Student: The target is a bacterial GYD domain-containing protein.

Target sequence: MATFVLTINWTDQGIRAVKDAPKRSAAAKELAKKFGVELKEVYLTSGAHDILVIAEAPLGDHVTKFALAIGSQGNVRTSTSRAWPEAEWTKLISELP

Starting minibinder, our first reference: HNEFSWEGPPTPRQRRVIRRTIADVERQIKGYEGLLRFFQRFPKPGPHIRELMAEAKREIKALANFKAELEDMLSN

Structure prediction before any mutation:
């Protein structure tokens, strides 16, 4: 299992129906399971993005296929990054000469 | 039996979503390629770096395959 970060911005459609966002988030967690993706943490954020998600999946294509599926609903735009938790990325650095 | 499969040709909105997804996949591939270039500089990599490089190669291939699927969706 690998860790991924998704940044999410609401579209105009998503903003107009923002009262549905909690229900959409719950539905997104269930949909993610069908793609082998677990949404570990979901945050409302200030700044450049509206939502930040910490997800786990076997491979990044699982996450990107999930992102296509939720993006197709028209409420969000997403971007995906592979991420390593601190315990993992510090091990990578310790192996450098 | 694909959860994001669309029947018939994609609508203009769906095409925009597909194009954005392709751009994001391309950014992810570039990220993995950058990791490979960085870590390949070091001789005798340890086990965690070796696994990262192997993962990056698998991810690039999987993402390239998905990108090809998305491009096929646009050509319909």

Tutor: Every structure and outcome here is a computed prediction, not a laboratory measurement.

Student: The binder's Arg13 hydrogen-bonds to target Gln13, Asp24 bonds to target Ser79 and Thr80, and Gly46 grazes target Glu95. Do R13L, D24R and G46D together do anything to binding?

Tutor: Yes, they greatly weaken predicted binding. The variant has no reliable placement on the target, so contacts cannot show which swap is responsible.

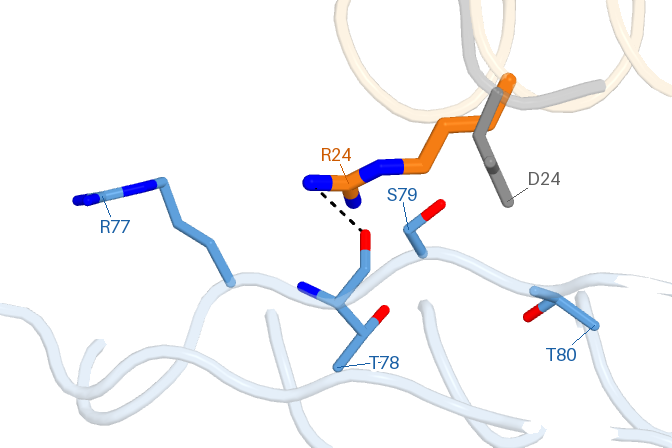
D24R near target Arg77, Thr78, Ser79 and Thr80, with the old side chain gray, the new one orange and target residues blue. In every panel, a dashed line is a polar contact in that particular model; only those that persist from model to model count as bonds in the text.

Student: Besides Arg13's bond, binder Leu52 rests on target Trp84 and Leu92, and Leu63 on target Asp61. How does affinity change with R13K, L52D and L63R?

Tutor: Predicted affinity falls sharply, again without a dependable pose. Pushing a charge against that greasy tryptophan and leucine could be costly, but L52D is not tested alone.

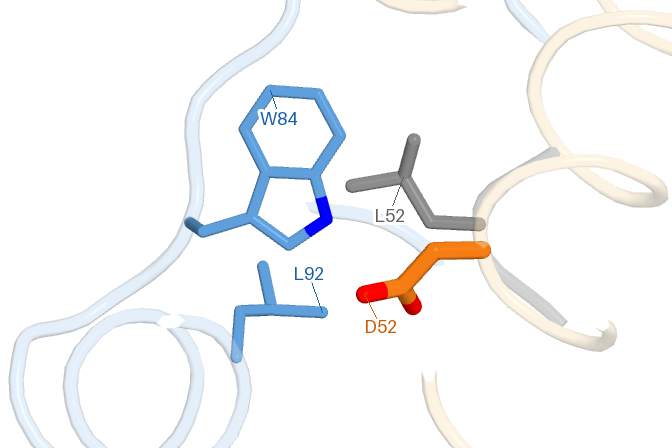
L52D near target Trp84 and Leu92, with the variant overlaid on the reference pose.

Student: Binder His48, in the second helix, touches target Lys91 and hydrogen-bonds to Glu95. Does H48R leave affinity intact?

Tutor: Yes, predicted affinity is intact. Arginine forms a salt bridge with target Glu95 but sits near the positive Lys91, so attraction and repulsion may cancel.

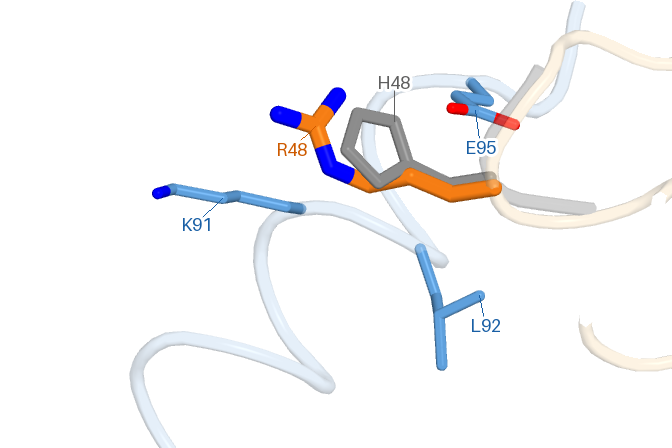
H48R beside target Lys91, Leu92 and Glu95.

Student: Is G46N, at the loop glycine grazing target Glu95, an affinity-gaining swap?

Tutor: No, it reduces predicted affinity. Asparagine bonds to the Glu95 backbone, but binder His48 loses its backbone bond and packing there, and Arg13 loses target Gln13. The loop may need glycine's flexibility.

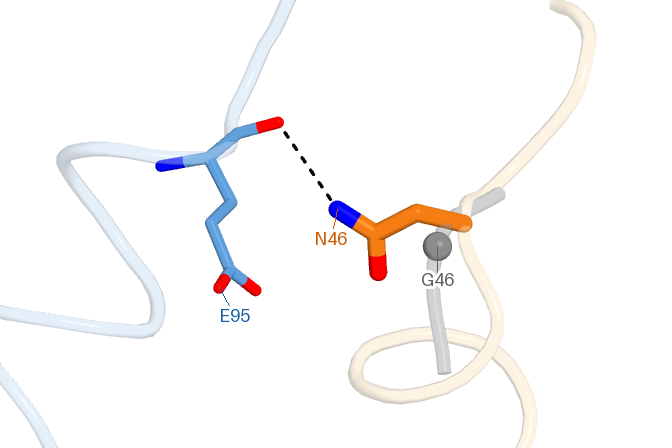
G46N beside target Glu95.

Student: Binder Arg27 and Phe38 brush target Ser79 and Leu96 respectively, while Ile49 lies against target Glu95. Do R27K, F38T and I49T affect binding?

Tutor: Yes, they weaken modelled binding. Lys27 and Thr49 gain hydrogen bonds to target Ser79 and Glu95, but the isoleucine's packing disappears and Thr38 makes no lasting contact. The added bonds may not repay the lost nonpolar surface.

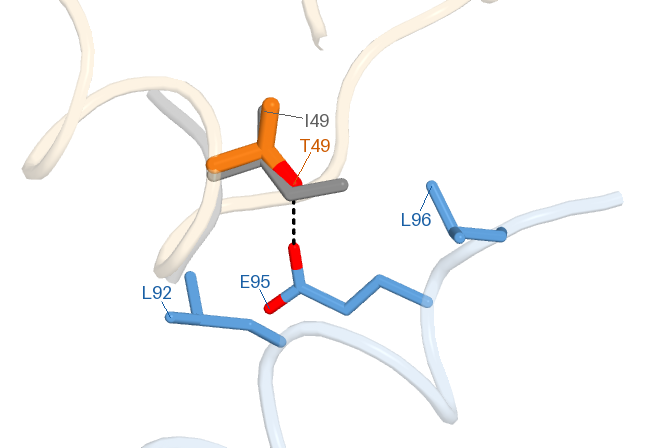
I49T near target Leu92, Glu95 and Leu96.

Student: Phe42, in the binder's loop, covers target Leu96 and Pro97. What happens with F42L?

Tutor: Predicted affinity holds steady. Leucine keeps only the Pro97 contact, suggesting the ring's reach to Leu96 adds little.

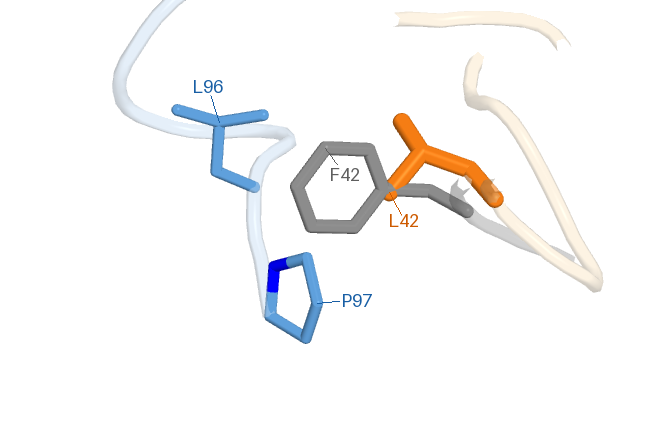
F42L beside target Leu96 and Pro97.

Student: Gln28, in the binder's first helix, hydrogen-bonds to target Thr64 and leans on Thr80. Does affinity survive Q28T?

Tutor: No, computed affinity drops. Threonine seems too short to reach target Thr64 and only skims Thr80. Binder Asp24 also shifts a hydrogen bond from target Ser79 to Thr80.

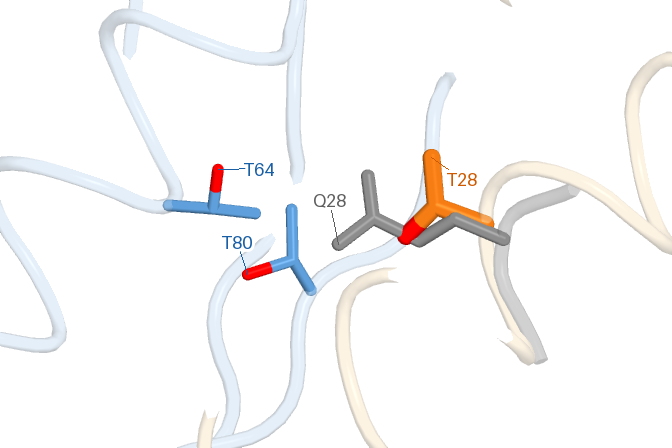
Q28T near target Thr64 and Thr80.

Student: Is F42A, removing the ring over target Leu96 and Pro97, a gain?

Tutor: No, predicted affinity is unchanged. Alanine makes no persistent contact, so this side chain appears dispensable.

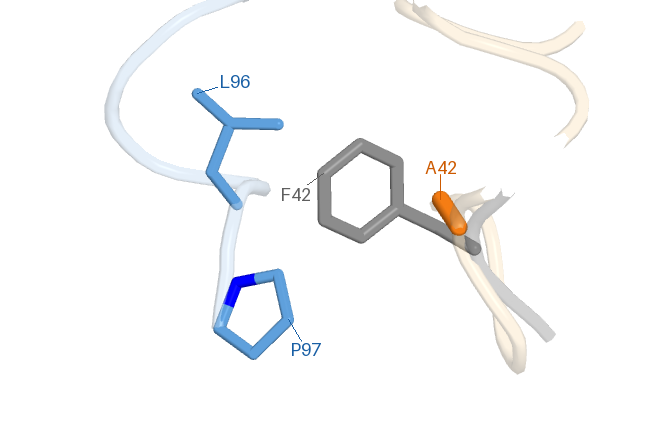
F42A near target Leu96 and Pro97.

Student: Does H48M, replacing the histidine against target Lys91 and Glu95, do anything?

Tutor: Not really, it is predicted to be neutral. Methionine keeps the backbone bond and lies along target Glu88, Lys91, Leu92 and Glu95. Broader packing may offset the missing side-chain hydrogen bond.

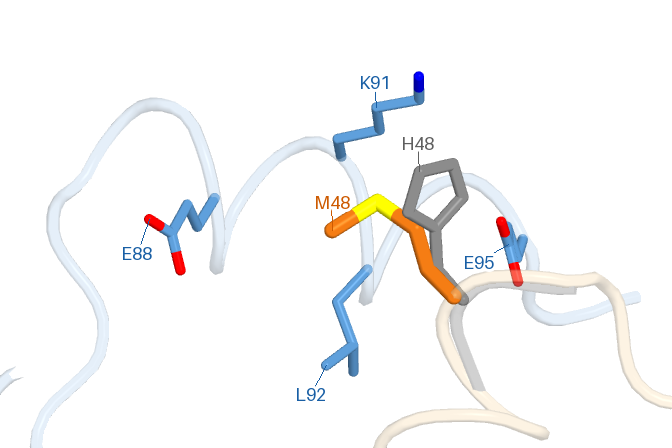
H48M among target Glu88, Lys91, Leu92 and Glu95.

Student: Binder Asp24 bonds to target Ser79 and Thr80, Glu55 forms a salt bridge with target Arg82, and Leu63 meets target Asp61. What follows from D24S, E55I and L63S?

Tutor: Predicted affinity falls steeply, and no trustworthy pose remains. Disturbing contacts on both helices at once may be too much.

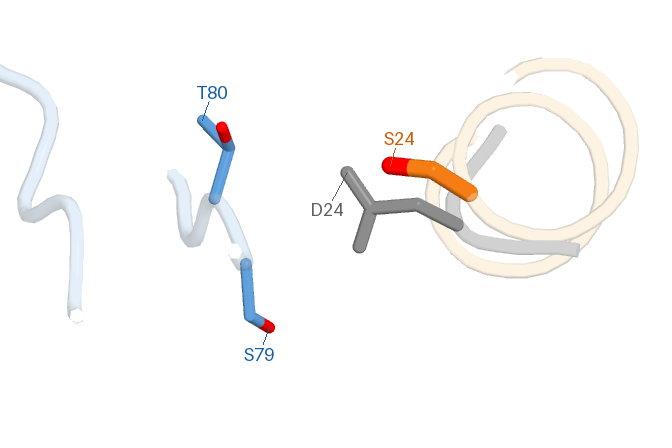
D24S near target Ser79 and Thr80.

Student: Binder Phe66 sits against Thr64 and Lys65 on a target helix. Does F66W preserve affinity?

Tutor: Yes, in the prediction. Tryptophan reaches target Leu68 and hydrogen-bonds to Thr64, while binder Gln28 loses its own bond to Thr64, plausibly an even trade.

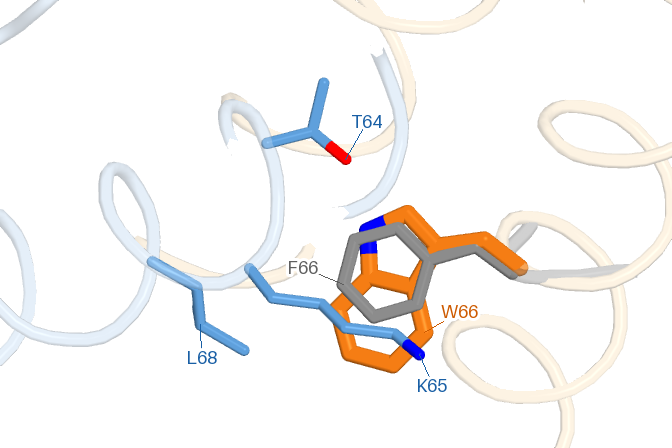
F66W beside target Thr64, Lys65 and Leu68.

Student: Binder Leu35 touches target Trp84. Does L35S improve affinity?

Tutor: No, expected affinity is unchanged. Serine gives up the contact, which is perhaps secondary because binder Leu52 also covers that tryptophan.

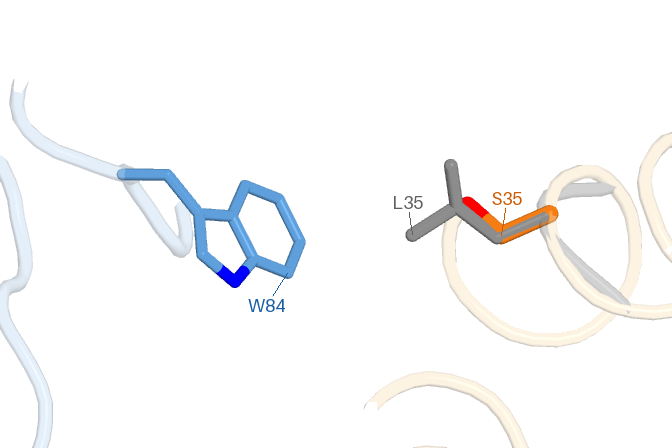
L35S near target Trp84.

Student: Does D24S alone matter, given the aspartate's bonds to target Ser79 and the Thr80 backbone?

Tutor: Yes, it weakens predicted binding. Serine loses both bonds, probably being too short to grip the target strand. The triple swap containing it fares worse still, suggesting E55I, L63S or both add harm.

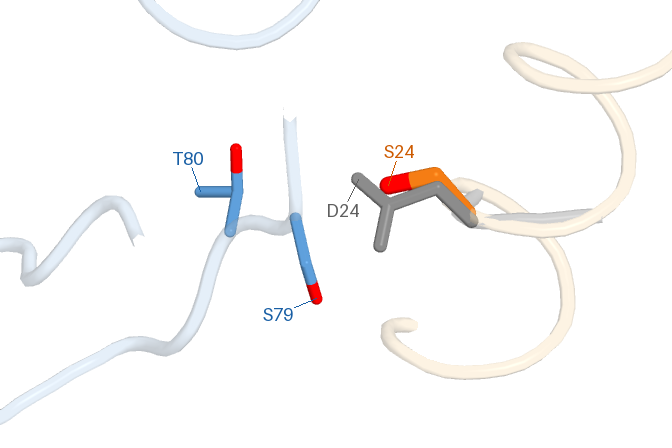
D24S beside target Ser79 and Thr80.

Student: Binder Ile18 grazes target Leu68, Arg20 lies against target Arg77, and Phe42 covers target Leu96 and Pro97. How does affinity respond to I18V, R20N and F42V?

Tutor: Predicted affinity stays level. Val18 still grazes target Leu68, Asn20 hydrogen-bonds to target Arg77, and Val42 retains target Pro97. Small gains and losses may balance.

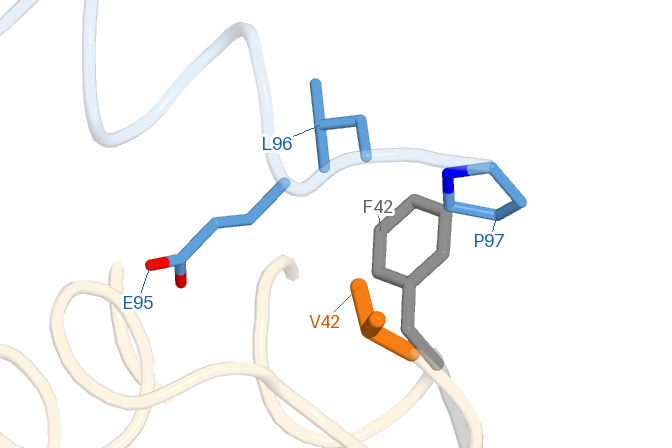
F42V near target Glu95, Leu96 and Pro97.

Student: Val17, in the binder's first helix, presses on target Gly71 and Ser72. Does V17A leave affinity as it is?

Tutor: No, predicted affinity actually increases, and this variant becomes the reference. Alanine keeps the Ser72 contact, while binder Arg13 gains target Gly74 and Ile49 gains target Leu96. A smaller side chain may let the helix settle closer.

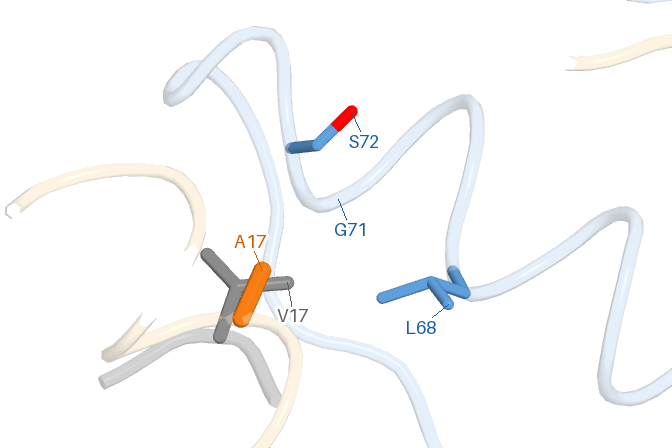
V17A near target Leu68, Gly71 and Ser72.

Student: Ser5, in the binder's opening loop, has no stable target contact. Is adding S5G a gain?

Tutor: Yes, computed affinity improves, so the reference now carries V17A and S5G. Glycine makes no steady contact either, but binder Glu3 now rests against target Lys65. Added flexibility may help, though the contacts explain little.

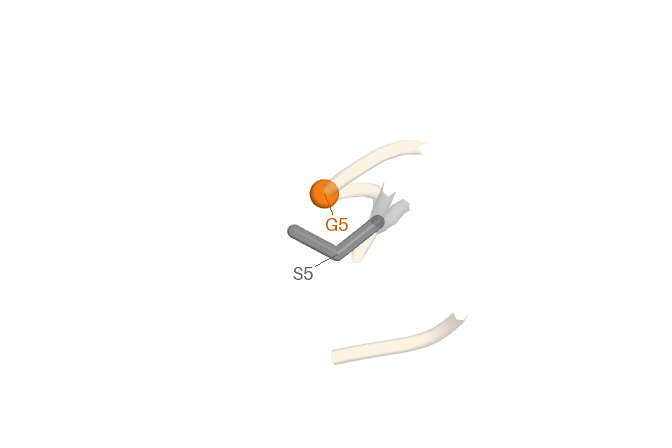
S5G, with no target residue close enough to draw.

Student: Binder Phe4 contacts target Phe35, Lys65, Leu68 and Ala69; Arg13 now spans target Ser72 to Gly74, bonding to the Gln73 backbone; and Tyr32 lies on target Arg82. Do F4I, R13F and Y32Q alter binding?

Tutor: Yes, they weaken predicted binding. Ile4 keeps only target Lys65 and Leu68, Phe13 lacks the hydrogen bond, and Gln32 hardly reaches target Arg82. Any of these losses could contribute.

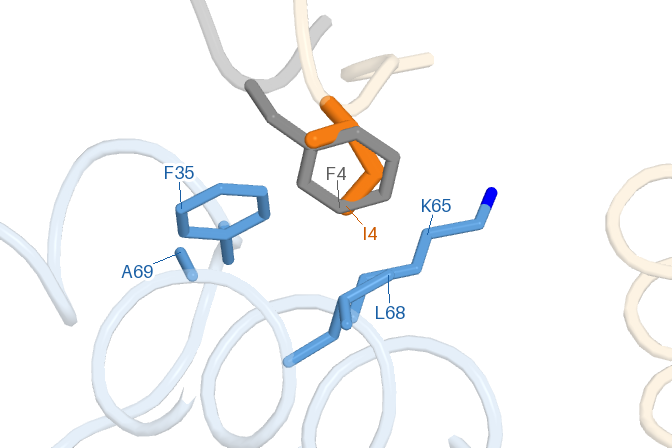
F4I near target Phe35, Lys65, Leu68 and Ala69.

Student: Binder His1 has no regular partner, while Gln14 and Val25 just brush target Ser72 and Thr64 respectively. What do H1S, Q14H and V25I do to affinity?

Tutor: Predicted affinity rises, making this variant the reference. His14 now sits against target Ser72 and Ile25 against target Thr64, while Ser1 stays free. Fuller packing may outweigh binder Glu3 losing target Lys65 and Phe4 losing target Phe35, but no single swap can take the credit.

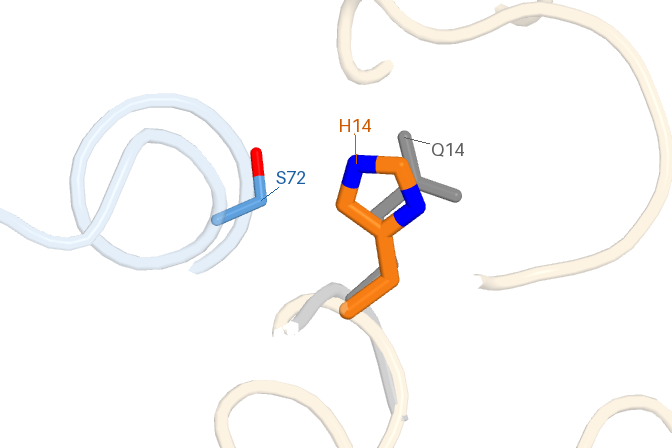
Q14H beside target Ser72.

Student: Which design is best overall?

Tutor: That variant, carrying H1S, S5G, Q14H, V17A and V25I. It is predicted to bind far better than the start, with a confidently modelled interface.

Its sequence: SNEFGWEGPPTPRHRRAIRRTIADIERQIKGYEGLLRFFQRFPKPGPHIRELMAEAKREIKALANFKAELEDMLSN

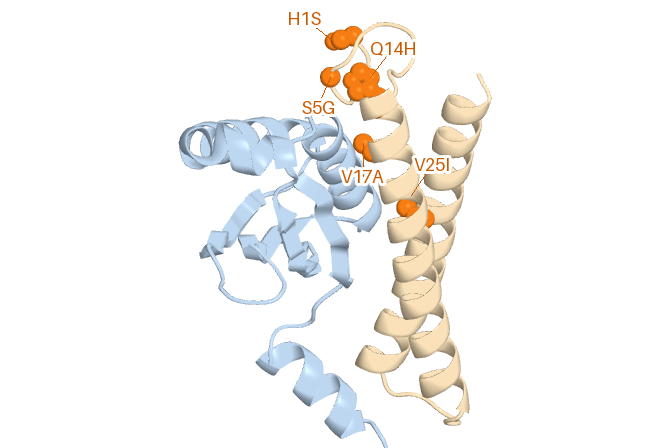
The final complex, with the target pale blue, the binder pale orange and side chains that differ from the start as orange spheres.

Student: What does this target want from a binder?

Tutor: The predictions favor polar side chains with enough reach in the first helix: Asp24 for target Ser79 and Thr80, and Gln28 for target Thr64. They also favor a small residue at binder position 17 and glycine at loop positions 5 and 46.

Grouped swaps give less certain support for binder His14 and Ile25 filling gaps, aromatic Phe4 and Tyr32, hydrophobic Ile49, Leu52 and Leu63, and acidic Glu55 facing target Arg82. Binder positions 35, 42, 48 and 66 tolerate the replacements tried.

The predictions argue against shortening Asp24 or Gln28 and, more tentatively, against placing a charge on target Trp84 and Leu92. They also disfavor gaining a hydrogen bond at the expense of the backbone bonding or packing around target Glu95.